# Editing a nanobody against bovine uteroglobin

The nanobody covers a mostly helical surface of bovine uteroglobin. Near the target's N terminus, CDR3 meets a tyrosine, an asparagine and several small residues. Toward the C terminus, CDR2 and parts of CDR1 and the framework cover a hydrophobic patch edged with charges.

Target sequence: EVCPSLLYVLGNLIAGTPSSFEATLEPFSPDEDMKEATSQLKTLVDTLSPKAKDSMLELMMKIIQSPECA

Starting nanobody: QVQLQESGGGLVQAGGSLRLSCTTSGRTDSIIIVSWFRQAPGEEREFVGAIIRSSGRTDYADSVKGRFTISRDNAKNTFYLQMNSLKTEDTAVYYCAALAPGERPRGGDAHYWGQGTQVTVSS

All structures and binding effects here are computed, so experiments might show something different. Numbering is sequential along each chain rather than by an antibody scheme, and residues are the binder's unless marked as the target's.

## p.Arg57Lys

The p.Arg57Lys mutant is predicted to bind better than the starting design and becomes the current lead. In CDR2, Arg57 forms a salt bridge with target Glu58, whereas lysine pairs with both target Asp54 and Glu58. Ser55 also gains a hydrogen bond to target Asp54. Fuller use of this acidic edge may outweigh the lost bond between Asp59 and target Gln65.

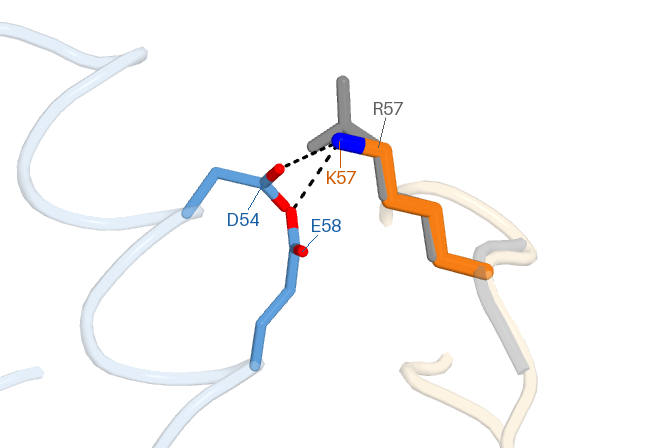
The p.Arg57Lys edit beside target Asp54 and Glu58, with the old side chain gray, the new one orange and target residues blue. In every panel, a dashed line is a polar contact in that particular model; the text follows the consensus of the predictions, so the two can differ.

## p.His111Tyr

Predicted affinity falls with p.His111Tyr, so the current lead stays. Either ring at this CDR3 position rests against target Ile64. Other contacts shift: Pro105 reaches target Ala23 and Pro27, while Ser55 loses its hydrogen bond and Asp59 leaves target Met61. The cost may lie in that rearrangement.

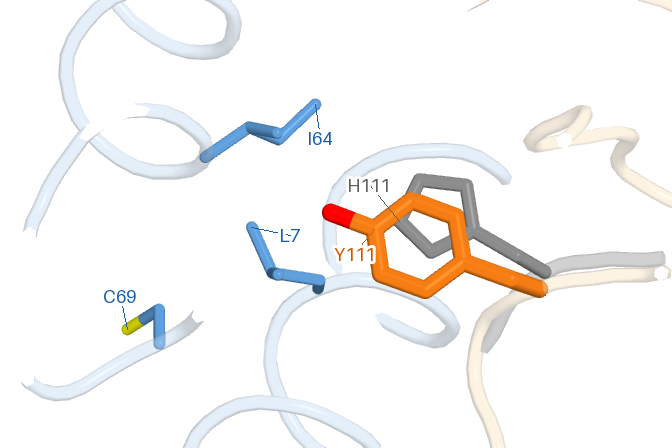
The p.His111Tyr edit with target Leu7, Ile64 and Cys69.

## p.Arg104Val

The p.Arg104Val mutant ranks about level with the current lead and is not kept. Arg104 in CDR3 hydrogen-bonds to target Ser5 and holds target Tyr8 through packing and a backbone bond. Valine only grazes that tyrosine, but the Arg106 backbone now bonds to it, perhaps compensating.

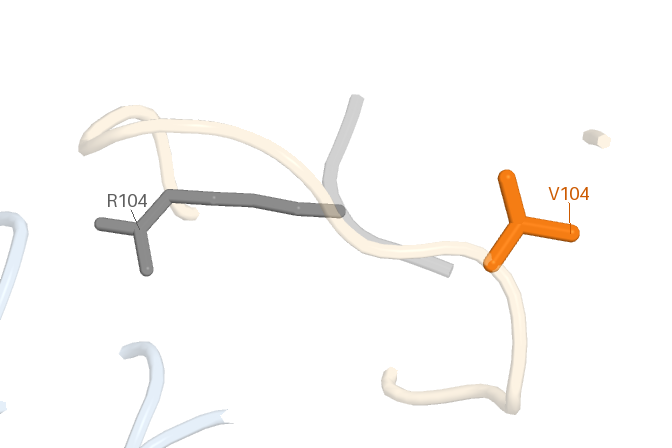
The p.Arg104Val edit, with the old binder laid onto the new pose and no target residue near enough to draw.

## p.Arg104Pro

With p.Arg104Pro, predicted affinity is essentially unchanged, and arginine stays. Proline trades the bonds to target Ser5 and Tyr8 for contact with target Ala23. Both replacements suggest that the arginine's contacts are dispensable.

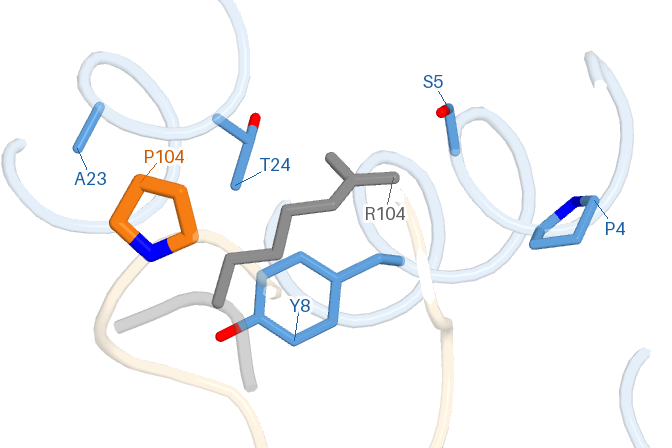
The p.Arg104Pro edit with target Pro4, Ser5, Tyr8, Ala23 and Thr24.

## p.Arg53Lys + p.Lys57Arg + p.Pro101Val

The predicted effect of p.Arg53Lys + p.Lys57Arg + p.Pro101Val is neutral, leaving the current lead in place. Neither residue at CDR2 position 53 makes a lasting target contact. Arg57 now pairs with both target Asp54 and Glu58, and Val101 in CDR3 covers the same residues as proline. Individual effects could be cancelling.

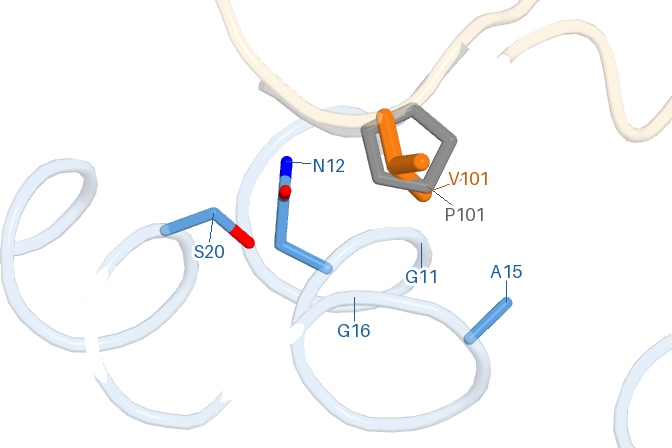
The p.Pro101Val edit with target Gly11, Asn12, Ala15, Gly16 and Ser20.

## p.Pro101Thr

Predicted affinity rises with p.Pro101Thr, which is carried forward. Threonine lies against target Asn12, Ala15 and Gly16, as proline does, while Ile32 in CDR1 gains contacts with target Gly11 and Leu57. The small polar side chain may let the loops settle differently, although its own contacts do not explain the gain.

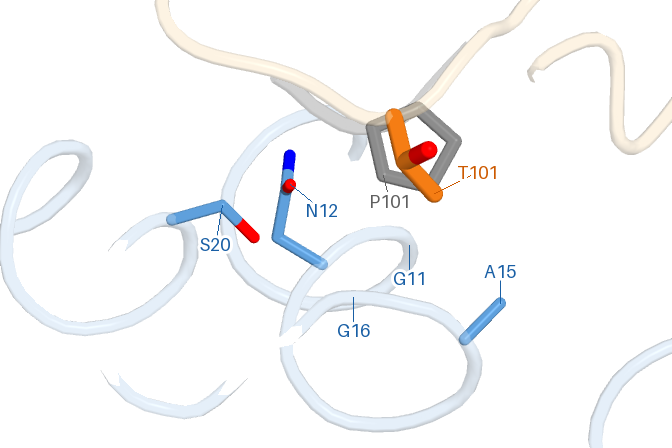
The p.Pro101Thr edit with target Gly11, Asn12, Ala15, Gly16 and Ser20.

## p.Ala110Trp

The p.Ala110Trp mutant ranks worse than the current lead and is set aside. Ala110 in CDR3 touches target Pro4 and Leu7. Tryptophan leaves that leucine, spreads over target Pro4, Ser5, Tyr8, Pro27 and Phe28, and hydrogen-bonds to the serine. The wider contact does not explain the decline, though fitting such a bulky ring may carry a cost.

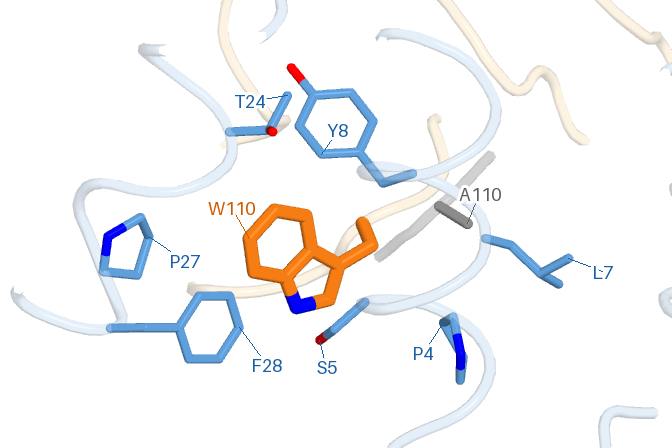
The p.Ala110Trp edit with target Pro4, Ser5, Leu7, Tyr8, Thr24, Pro27 and Phe28.

## p.Lys57His + p.Gly102His + p.Asp109Tyr

Predicted affinity is far lower for p.Lys57His + p.Gly102His + p.Asp109Tyr, and none is kept. His57 touches target Glu58 and Met61 but lacks lysine's salt bridges. In CDR3, His102 reaches target Ser20, Ala23 and Thr24, and its side chain replaces glycine's backbone in bonding to target Tyr8. Tyr109 rests on target Pro4, which aspartate only brushes. Lost charge pairing and a displaced loop are plausible causes that this mutant cannot separate.

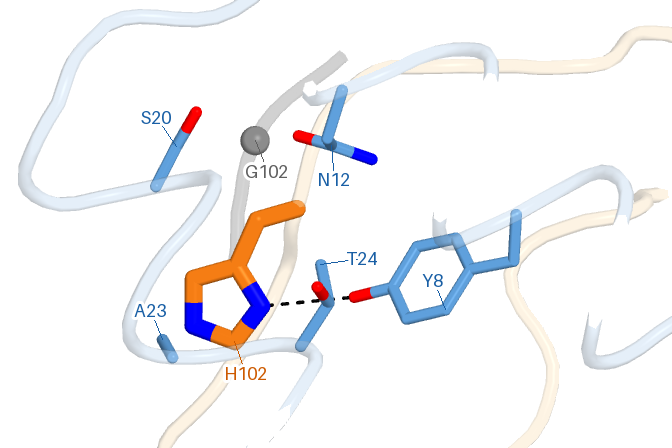
The p.Gly102His edit with target Tyr8, Asn12, Ser20, Ala23 and Thr24.

## p.Asp59Gln + p.Ala110Trp + p.His111Tyr

The combination p.Asp59Gln + p.Ala110Trp + p.His111Tyr is predicted to bind better and becomes the current lead. CDR2 position 59 stays against target Met61 but exchanges a salt bridge with target Lys62 for a hydrogen bond to target Gln65. Trp110 covers target Pro4, Ser5 and Tyr8, and Leu99 also meets that tyrosine. Where histidine touches target Ile64, Tyr111 contacts target Pro4 and bonds to the backbone of target Cys69.

Each aromatic edit ranks worse alone on an earlier lead, so the rings may help position each other. This mutant leaves the contribution of Gln59 open.

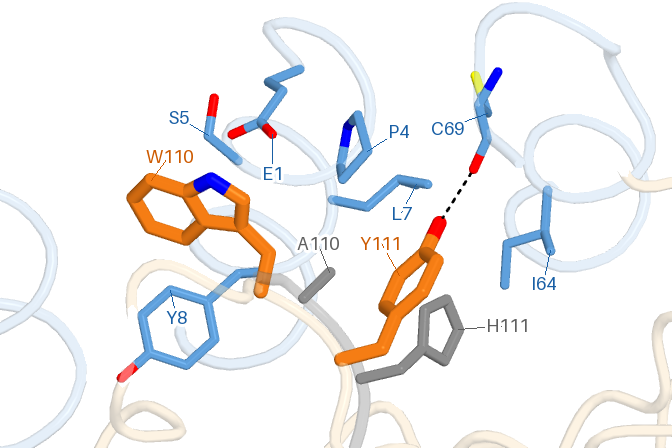
The p.Ala110Trp + p.His111Tyr edits with target Glu1, Pro4, Ser5, Leu7, Tyr8, Ile64 and Cys69.

## p.Ile51Leu + p.Gln59His + p.Tyr111Val

The predicted effect of p.Ile51Leu + p.Gln59His + p.Tyr111Val is strongly negative, and the mutant is dropped. In the current lead, Ile51 in CDR2 only skims target Met61, while Gln59 and Tyr111 supply packing and hydrogen bonds. Valine lacks tyrosine's ring and hydroxyl, but the mutant cannot be placed reliably on the target, so its contacts offer no explanation.

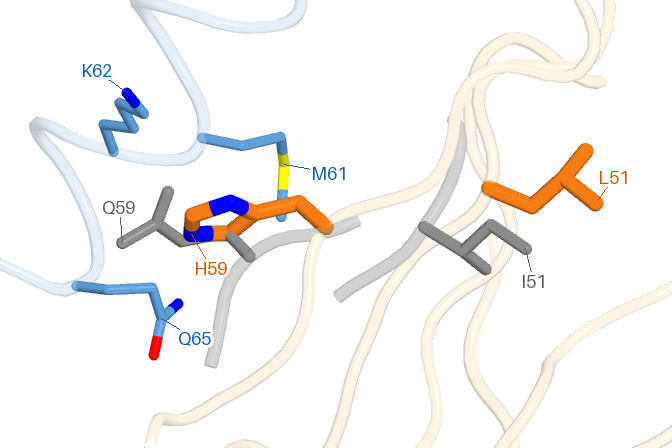
The p.Ile51Leu + p.Gln59His edits with target Met61, Lys62 and Gln65.

## p.Glu103Trp

With p.Glu103Trp the nanobody is predicted to bind worse, so glutamate stays. Glu103 in CDR3 hardly reaches target Tyr8, whereas tryptophan lies against target Ala23 and Glu26. A charged residue may suit this peripheral position better than a large hydrophobic ring.

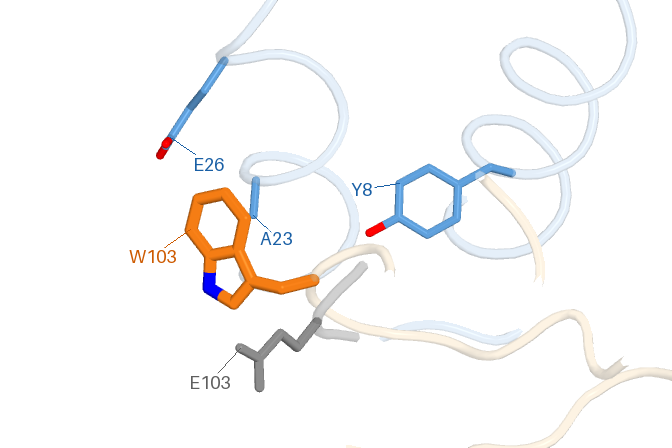
The p.Glu103Trp edit with target Tyr8, Ala23 and Glu26.

## p.Trp110Ala

The reversion p.Trp110Ala ranks worse and is not adopted. Alanine retains target Pro4 but loses target Ser5 and Tyr8. Leu99 also leaves target Leu7 and Tyr8, and Tyr111 shifts from target Pro4 to Leu7. In this background, tryptophan appears to support its neighbours' packing as well as providing its own.

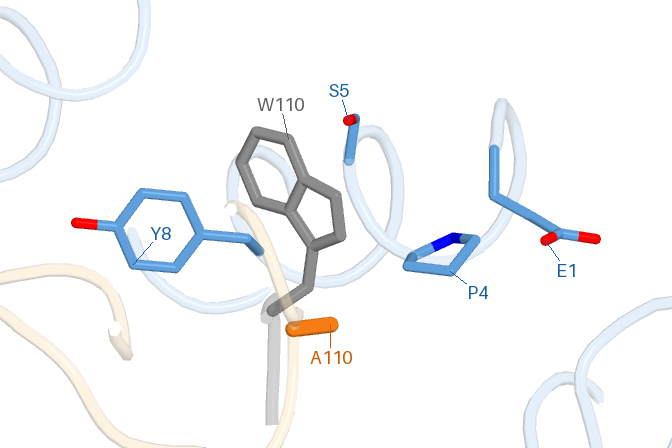
The p.Trp110Ala edit with target Glu1, Pro4, Ser5 and Tyr8.

## p.Ile52Arg + p.Gln59Val + p.Leu99Ile

Predicted affinity falls sharply with p.Ile52Arg + p.Gln59Val + p.Leu99Ile, and the current lead stands. Ile52 in CDR2 covers target Leu57, Glu58 and Met61. Arginine gains a salt bridge and a hydrogen bond with target Asp54, but brings a charge alongside the hydrophobic patch. Val59 cannot make glutamine's hydrogen bond, and Ile99 in CDR3 keeps target Tyr8 while losing target Leu7. Any of these changes could contribute.

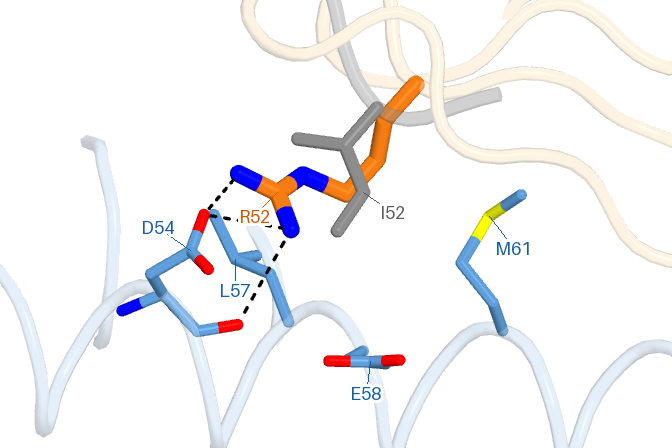
The p.Ile52Arg edit with target Asp54, Leu57, Glu58 and Met61.

## p.Gln59Asp

The reversion p.Gln59Asp leaves predicted affinity about the same, so glutamine is retained. Aspartate keeps the contact with target Met61 and the bond to target Gln65, and restores the salt bridge with target Lys62. This points to the Trp110 and Tyr111 pair as the source of the earlier gain.

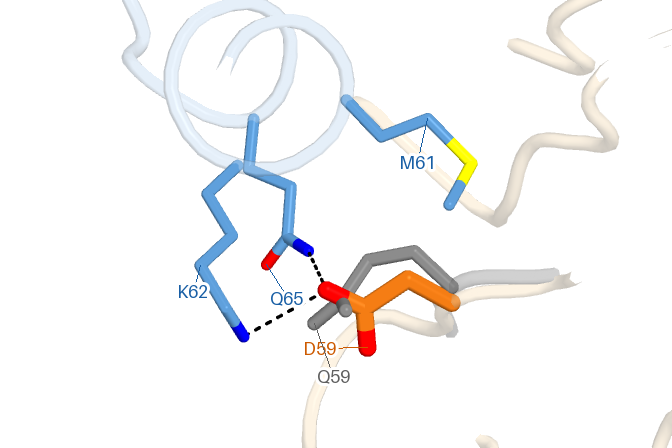
The p.Gln59Asp edit with target Met61, Lys62 and Gln65.

## p.Lys57Asn

For p.Lys57Asn the predicted effect is negative, and lysine stays. The shorter, neutral asparagine hydrogen-bonds to target Glu58 but gives up the salt bridges, while Ser55 and Gln59 lose their hydrogen bonds. The target's acidic edge seems to favor a long, positive side chain here.

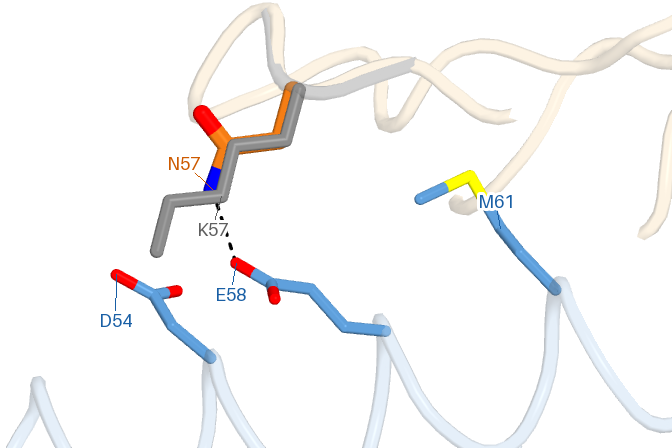
The p.Lys57Asn edit with target Asp54, Glu58 and Met61.

## p.Gly102Asn

The p.Gly102Asn mutant has lower predicted affinity and is set aside. Glycine's backbone bonds to target Tyr8 and Asn12, while asparagine keeps only the first bond. New backbone bonds form elsewhere, but Thr101 leaves target Asn12 and Tyr111 loses its bond to target Cys69, suggesting that CDR3 shifts.

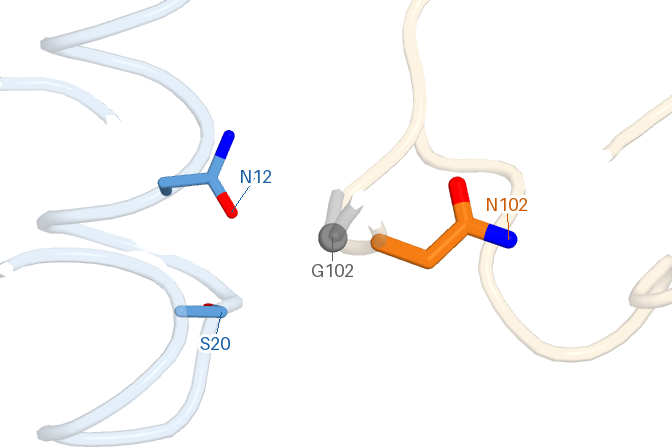
The p.Gly102Asn edit with target Asn12 and Ser20.

## p.Gly102Ser

With p.Gly102Ser the design ranks worse, and glycine remains. Serine likewise keeps the backbone bond to target Tyr8 and loses the one to target Asn12. Trp110 gains contact with target Glu1, but Asp109 also approaches that like charge. Even a small side chain may disturb the backbone shape that glycine allows.

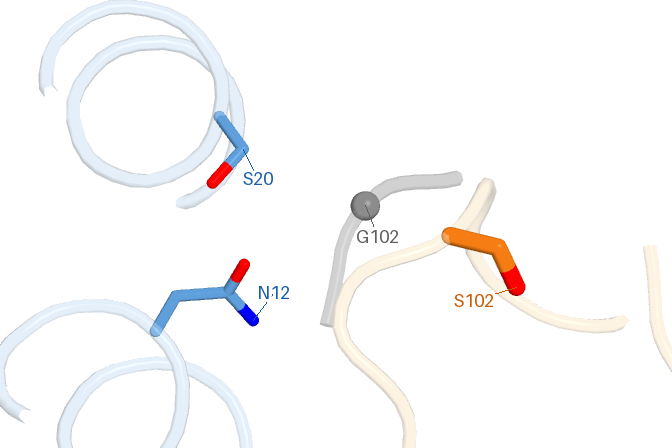
The p.Gly102Ser edit with target Asn12 and Ser20.

## The resulting design

The best design overall carries p.Arg57Lys + p.Asp59Gln + p.Pro101Thr + p.Ala110Trp + p.His111Tyr. It is predicted to bind far better than the starting nanobody, and its interface is modelled with confidence.

Final sequence: QVQLQESGGGLVQAGGSLRLSCTTSGRTDSIIIVSWFRQAPGEEREFVGAIIRSSGKTQYADSVKGRFTISRDNAKNTFYLQMNSLKTEDTAVYYCAALATGERPRGGDWYYWGQGTQVTVSS

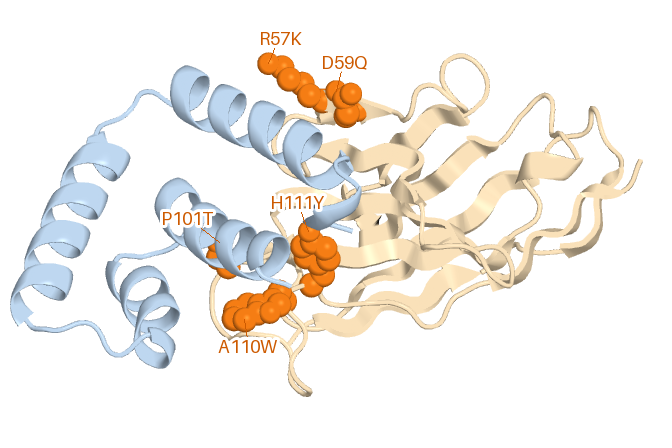
The whole final complex, with the target pale blue, the binder pale orange and side chains that differ from the start as orange spheres.

## What the predictions favor

The favored design covers the target's Leu57, Met60, Met61 and Ile64 patch with hydrophobic side chains: Ile32, Ile33, Phe47, Ala50 and Ile52, none of them tested alone. At the acidic edge, the predictions favor lysine at position 57, paired with target Asp54 and Glu58. Position 59 accepts glutamine or aspartate.

In CDR3, they favor threonine at 101 and glycine at 102, whose backbone bonds to target Tyr8 and Asn12. Trp110 and Tyr111 are favored together around target Pro4, with Leu99 against target Leu7 and Tyr8. Position 104 appears tolerant.

The predictions argue against a neutral residue at 57, a side chain at 102, tryptophan at 103, and either Trp110 or Tyr111 without its partner.